# Point mutations in a nanobody modelled against a rhodanese domain-containing protein

The target was a rhodanese domain-containing protein from a Gammaproteobacteria bacterium.

Target sequence: MSDVQNWDPTLYTLGQTHRDLLNLVVANTTDNQLQLTLEQLDSLRAIFLIDARTWTEFASDKKDAEVVSWIKLFTLCPEQYSGFDREDDSPVIALVRVLRLRGGYPTYLTAWIKQHSTNRFLPHGSLADRLSKN

Starting nanobody, numbered sequentially along the chain: QVQLQESGGGSVQAGGSLRLSCVASGSTSSILLMDWYRQAPGKQRELVAGILPNGAASYGDFVKGRFTISRDNAKNTVYLQMDSLKPEDTAVYYCAALTYSPGSPFKLYWGHGTQVTVSS

This is the structural model for those sequences.
Amino acid sequence: MSDVQNWDPTLYTLGQTHRDLLNLVVANTTDNQLQLTLEQLDSLRAIFLIDARTWTEFASDKKDAEVVSWIKLFTLCPEQYSGFDREDDSPVIALVRVLRLRGGYPTYLTAWIKQHSTNRFLPHGSLADRLSKN
Amino acid sequence: QVQLQESGGGSVQAGGSLRLSCVASGSTSSILLMDWYRQAPGKQRELVAGILPNGAASYGDFVKGRFTISRDNAKNTVYLQMDSLKPEDTAVYYCAALTYSPGSPFKLYWGHGTQVTVSS
């Protein structure tokens, strides 16, 4: 039987509309200050809650610089706006992992993230797993 | 188009509980995020909580575990369980729904609000 009742399963996918939103917000950011409309804010909050596997799949075919810009965006969002997750389900963690596994993670980025976030799980994620799979 | 109807507001003593409901109608299959916001007189509207269809939720910083958002997708209804209420929680509470359709921008719809009054 269906695992979806009154909602469209494509709501959990990330695609070009989301990519365009992310890149527009990045382009409008100056001096690490986000300038979000209420619709942009709510939209970012919605996709911020989407799970790590979906973010991983979405980022897999995107350029390193684009993924870095989204890492920075989602590092800044919880510090400047209410309602973003500050625990180990931040998209930053999945996006960082994608870059690290493919050799595209800039050496400066960990320090930058720690400088701009109070979230103790960034950028590496939960400490619950000491099973080094990578 | 989406229409939202809140219910469950009212008056309660400090320390008490209330449960708000919001029923969505119209193009409900496109609803991604359902939110509660609140606005007290002379203050800005602020996020209380939001929830995705799969149950993933986030909360405004002031909530501190006192409120719980939940969602019944079959009924297109979102709930806000408010416990340990304080006079500072007195506000109009608004339901909001963020819709997404392929090829269209996100759009945010608002309900009319329901009054919550917490007396000391």

All structures and binding effects are model predictions, and experiments might show otherwise.

## The CDR2 and CDR3 loops

The binder mutation P53->S, in CDR2, improved predicted affinity over the starting nanobody and gave the new working design. The proline had rested against target W7 and Y12. The serine still touched W7 and formed a hydrogen bond to Y12. Elsewhere, binder S58 exchanged its packing against target L49 for G83, and binder N73 lost contact with target W7. Because proline restricts the backbone, its removal may have helped the loop settle against Y12.

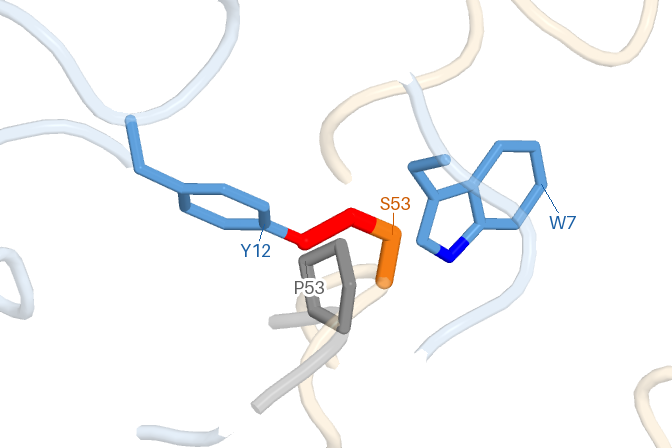
Binder P53->S beside target W7 and Y12, with the old side chain in gray, the new one in orange and target residues in blue. Each close-up shows one of several predicted models, with close polar atoms joined by dashes; the description keeps to bonds found in a majority of the models.

Predicted affinity after G103->S, in CDR3, stood about level with that of the working design, which was kept. The glycine had only grazed target T17, and the serine made no lasting contact, so the added hydroxyl apparently had no partner.

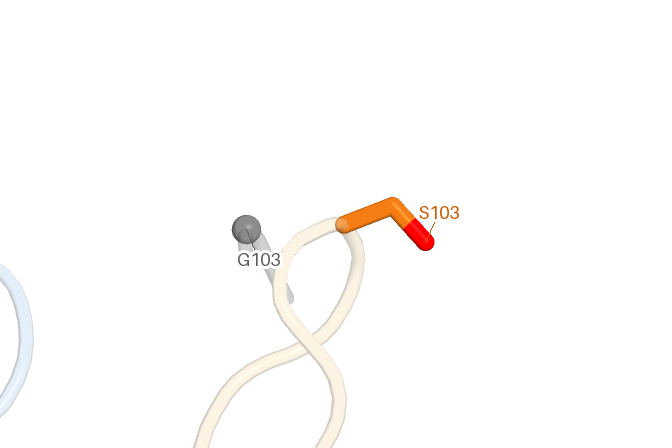
Binder G103->S, with the old binder laid onto the new pose and no target residue close enough to be drawn.

The CDR2 mutant S58->F was predicted to be a better binder than the working design and replaced it. The serine had touched target G83 and formed hydrogen bonds to its backbone and to target R45. The phenylalanine gave up those bonds and lay against both residues. Binder D35 lost its salt bridge to target R45, while binder Y37 gained a hydrogen bond to that arginine and binder D61 met target S82. An aromatic ring can cover both an arginine side chain and the exposed backbone at a glycine, which plausibly outweighed the lost polar contacts.

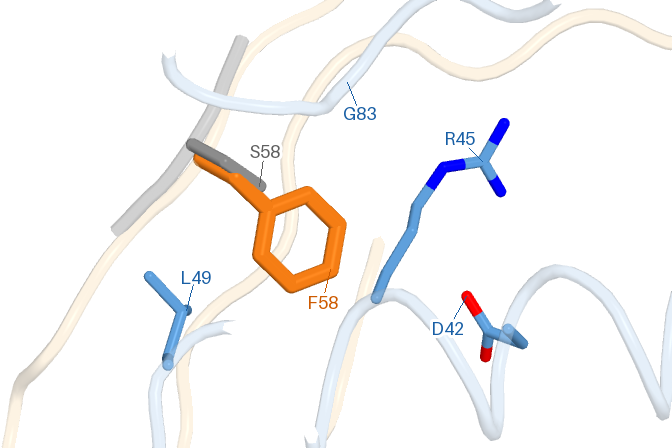
Binder S58->F with target D42, R45, L49 and G83.

Taken alone, F58->Q was expected to bind far less tightly than the working design and was discarded. The glutamine replaced the ring's packing with hydrogen bonds to target R45 and the G83 backbone. The salt bridge from binder D35 to target R45 returned, and binder Y37 leaned on target D42. However, Y37 lost its bond to target R45, binder S53 lost its bond to target Y12, and binder L32 parted from target A46. Polar contacts at position 58 seemed a poor substitute for a broad ring.

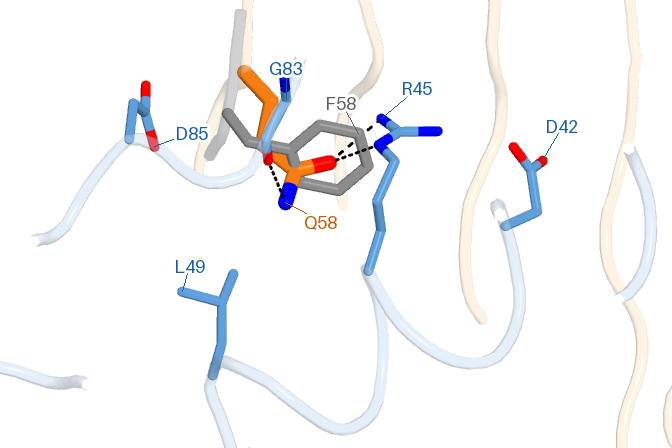
Binder F58->Q with target D42, R45, L49, G83 and D85.

For L108->V, in CDR3, the computed outcome was strongly negative for binding, and the leucine was retained. It had nestled against target L38 and E39, with a backbone hydrogen bond to E39. The mutant could not be placed reliably on the target, so its contacts were unknown. Valine is also hydrophobic, but it is shorter and branches closer to the backbone, and may have failed to reach this helical surface.

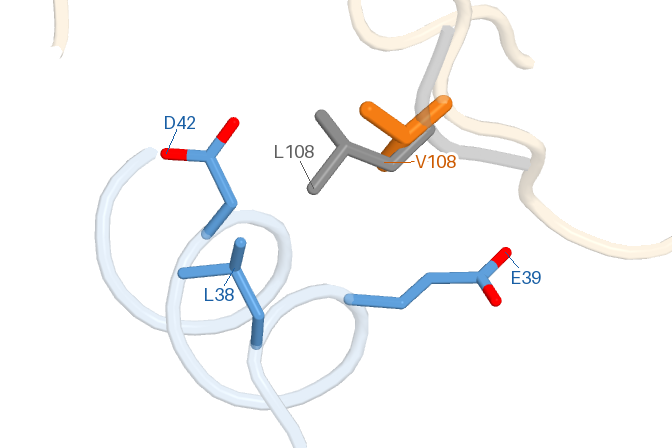
Binder L108->V with target L38, E39 and D42.

S53->V, in CDR2, was roughly neutral for predicted binding, and the serine stayed. The valine traded the serine's hydrogen bond to target Y12 for nonpolar contact with target W7 and Y12. The hydroxyl therefore appeared dispensable. Proline had touched the same two aromatic residues, so the earlier gain may have owed more to a freer backbone than to a particular bond.

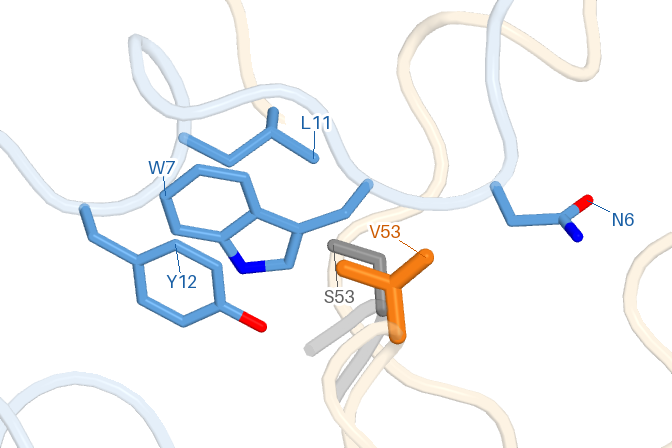
Binder S53->V with target N6, W7, L11 and Y12.

With F58->G, predicted affinity fell far below that of the working design, and the mutation was dropped. Glycine removed the ring that had covered target R45 and G83, and modelling gave no dependable arrangement of the complex. Together with the serine and glutamine results, this suggested that the patch needed a large, flat side chain, although added loop flexibility could also have contributed.

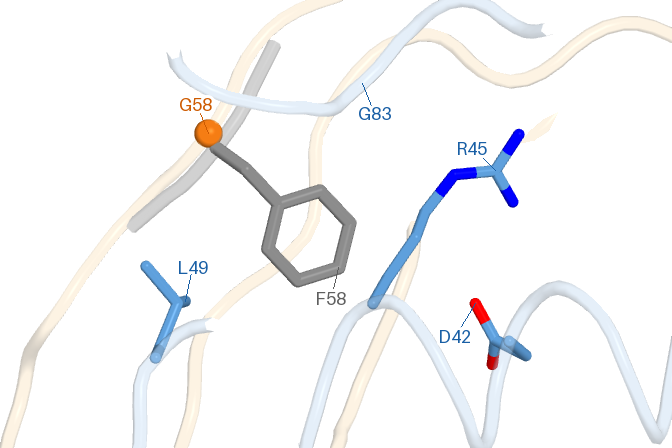
Binder F58->G laid onto the earlier design's pose, with target D42, R45, L49 and G83.

Predicted affinity after Y59->K, in CDR2, stood above that of the working design, and the lysine was carried forward. Both the tyrosine and the lysine merely brushed target G83. The only new contact was between binder Y37 and target D42. No salt bridge to the lysine appeared, and the contacts did not clearly explain the improvement.

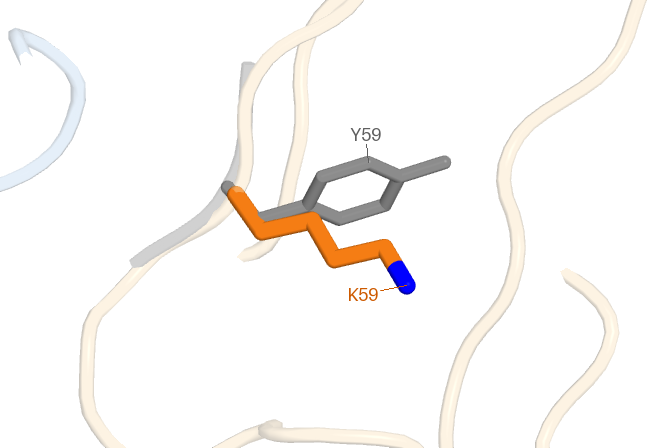
Binder Y59->K, with no target residue close enough to be drawn.

## CDR1 and the contacts with the target's D42 helix

The CDR1 mutant S27->Q was predicted to be about as good a binder as the working design and was not adopted. Neither residue engaged the target consistently, so exchanging one neutral polar side chain for another probably left the interface undisturbed.

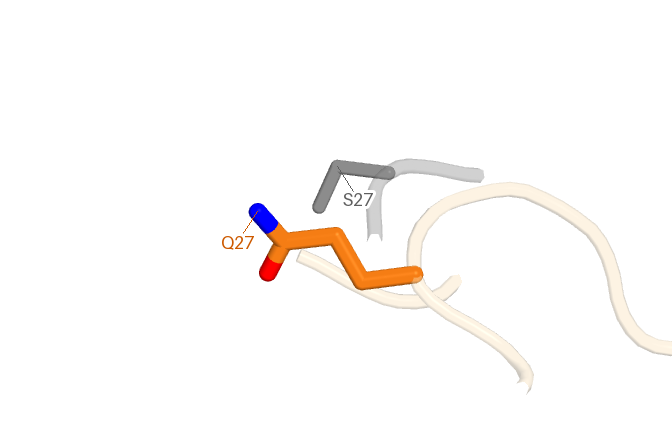
Binder S27->Q, with no target residue close enough to be drawn.

On its own, L98->F, in CDR3, was expected to weaken binding greatly and was set aside. The leucine had sat against target D42 and S43, whereas the mutant yielded no trustworthy model of the complex. A bulkier, more rigid ring may not have fitted against the helix, in contrast to the apparent room for one at binder position 58.

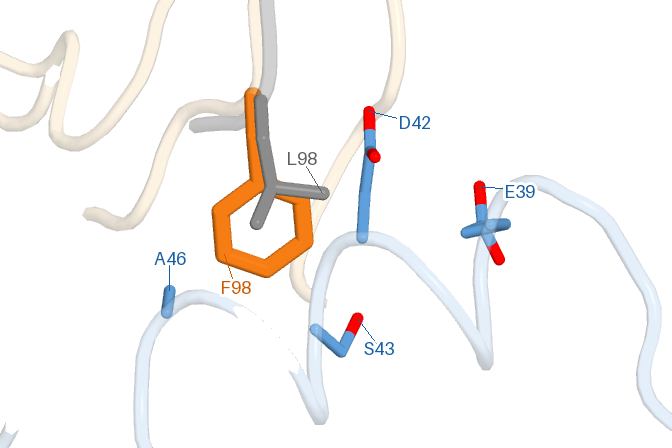
Binder L98->F laid onto the earlier design's pose, with target E39, D42, S43 and A46.

The computed outcome of L52->I, in CDR2, was negative for binding, so the working design was unchanged. Both isomers contacted target Y12, A46 and L49. The mutant even added contacts from binder L32 to target L11 and from binder L33 to target A46. These changes did not account for the loss, but isoleucine's branching near the backbone may have suited the site less well.

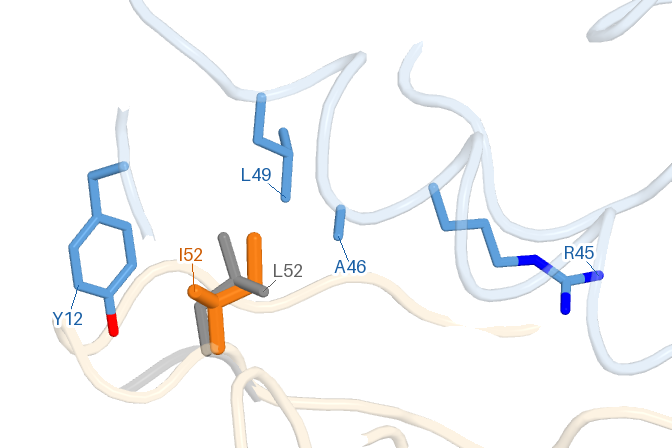
Binder L52->I with target Y12, R45, A46 and L49.

S30->Y, in CDR1, was a predicted loss for binding and was not kept. The serine had skimmed target L11, whereas the tyrosine lay against target Q5 and the nanobody shifted on the target. Binder S29 gained a backbone-to-backbone hydrogen bond with target Q5, binder I31 met target V4, and binder N54 met target L49. Meanwhile, binder Y37 lost both its hydrogen bond and its packing with target D42, and binder L47 left target R45. The new contacts near the target's N-terminus apparently did not repay those lost by the framework.

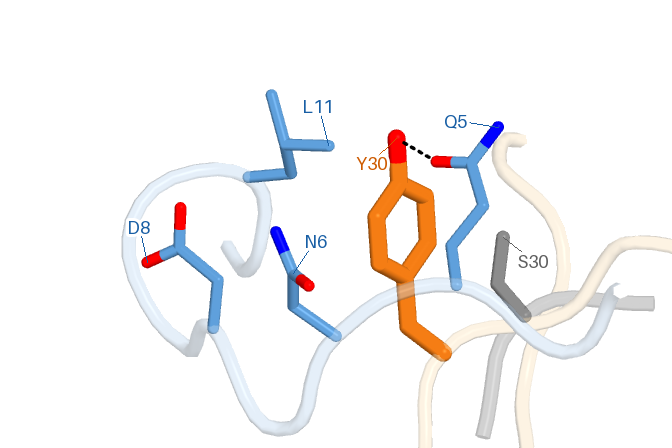
Binder S30->Y with target Q5, N6, D8 and L11.

D35->H, in CDR1, lowered predicted affinity relative to the working design, and the aspartate remained. It had stood near target D42, a like charge, while the histidine touched D42 and formed a hydrogen bond to it. This seemingly favorable exchange left the result unexplained. Possibly the aspartate's charge still complemented target R45 without a direct salt bridge, or the ring crowded its neighbors.

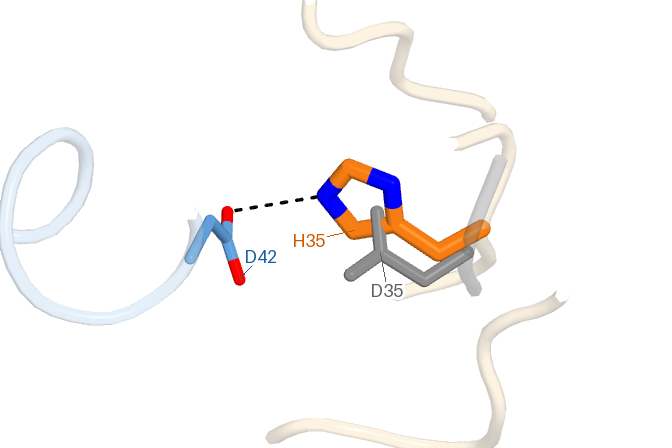
Binder D35->H with target D42.

Predicted affinity after L108->A, in CDR3, stood far below that of the working design, which was again retained. Alanine removed most of the side chain that had met target L38 and E39, and no reliable binding mode emerged. Like valine, it could in principle still form the backbone hydrogen bond to E39, so both results pointed to a need for leucine's reach and shape.

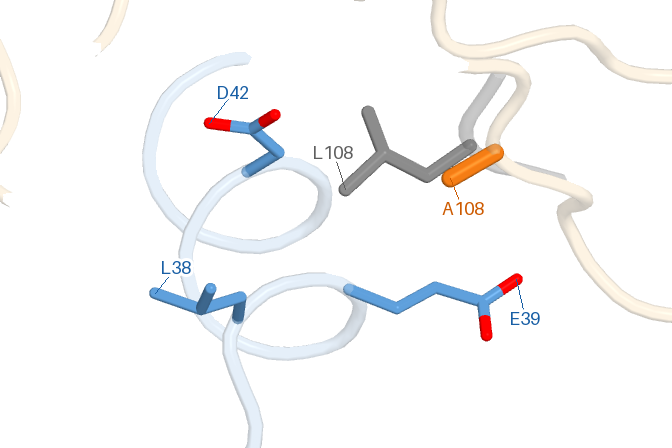
Binder L108->A with target L38, E39 and D42.

The CDR3 mutant L98->K was predicted to be a much worse binder than the working design and was rejected. Lysine might have paired with nearby target E39 or D42, but the leucine's contacts with target D42 and S43 gave way to an uncertain placement of the nanobody. Burying a charge may have been costly. With the phenylalanine result, this suggested a snug site suited to a medium-sized aliphatic residue.

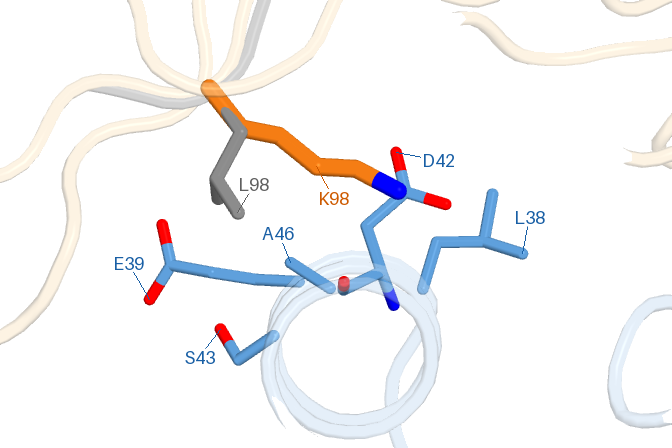
Binder L98->K laid onto the earlier design's pose, with target L38, E39, D42, S43 and A46.

## The interface as a whole

The best design combined P53->S, S58->F and Y59->K. It was predicted to bind far better than the starting nanobody, and its interface was modelled with confidence.

Final sequence: QVQLQESGGGSVQAGGSLRLSCVASGSTSSILLMDWYRQAPGKQRELVAGILSNGAAFKGDFVKGRFTISRDNAKNTVYLQMDSLKPEDTAVYYCAALTYSPGSPFKLYWGHGTQVTVSS

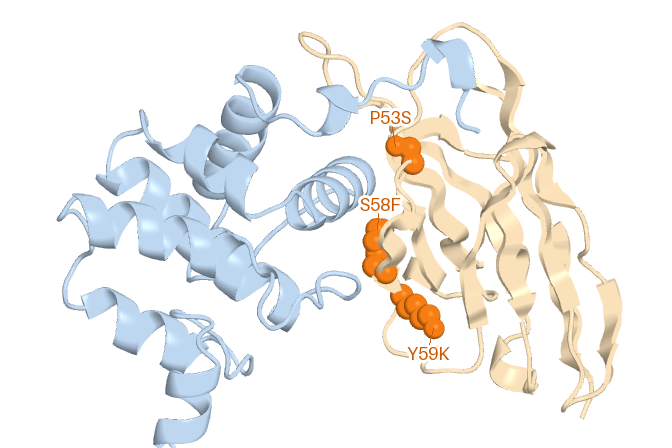
The final complex, with the target in pale blue, the binder in pale orange and side chains that differ from the start as orange spheres.

The predictions favored close packing along the target surface from L38 to L49. They preferred leucine at binder 108 against target L38 and E39, at binder 98 against target D42 and S43, and at binder 52 against target Y12, A46 and L49. Phenylalanine at binder 58 best covered target R45 and G83. Beside target Y12, binder 53 accepted serine or valine, and serine outperformed proline. Lysine at binder 59 and aspartate at binder 35 were preferred for unclear reasons, while binder 27 and 103 tolerated the polar substitutions tried.

Other contacts were never tested by mutation. Binder Y37 formed hydrogen bonds to target D42 and R45, binder N54 held target Y12, and binder Y100 and F106 covered the region around target T17 and H18.

The predictions argued against shortening binder 108, placing a ring or charge at 98, substituting isoleucine at 52, removing the ring at 58, or adding a bulky aromatic residue at 30. Overall, they favored side chains that fitted the target's shape and preserved the framework contacts, and an extra hydrogen bond alone was no assurance of tighter predicted binding.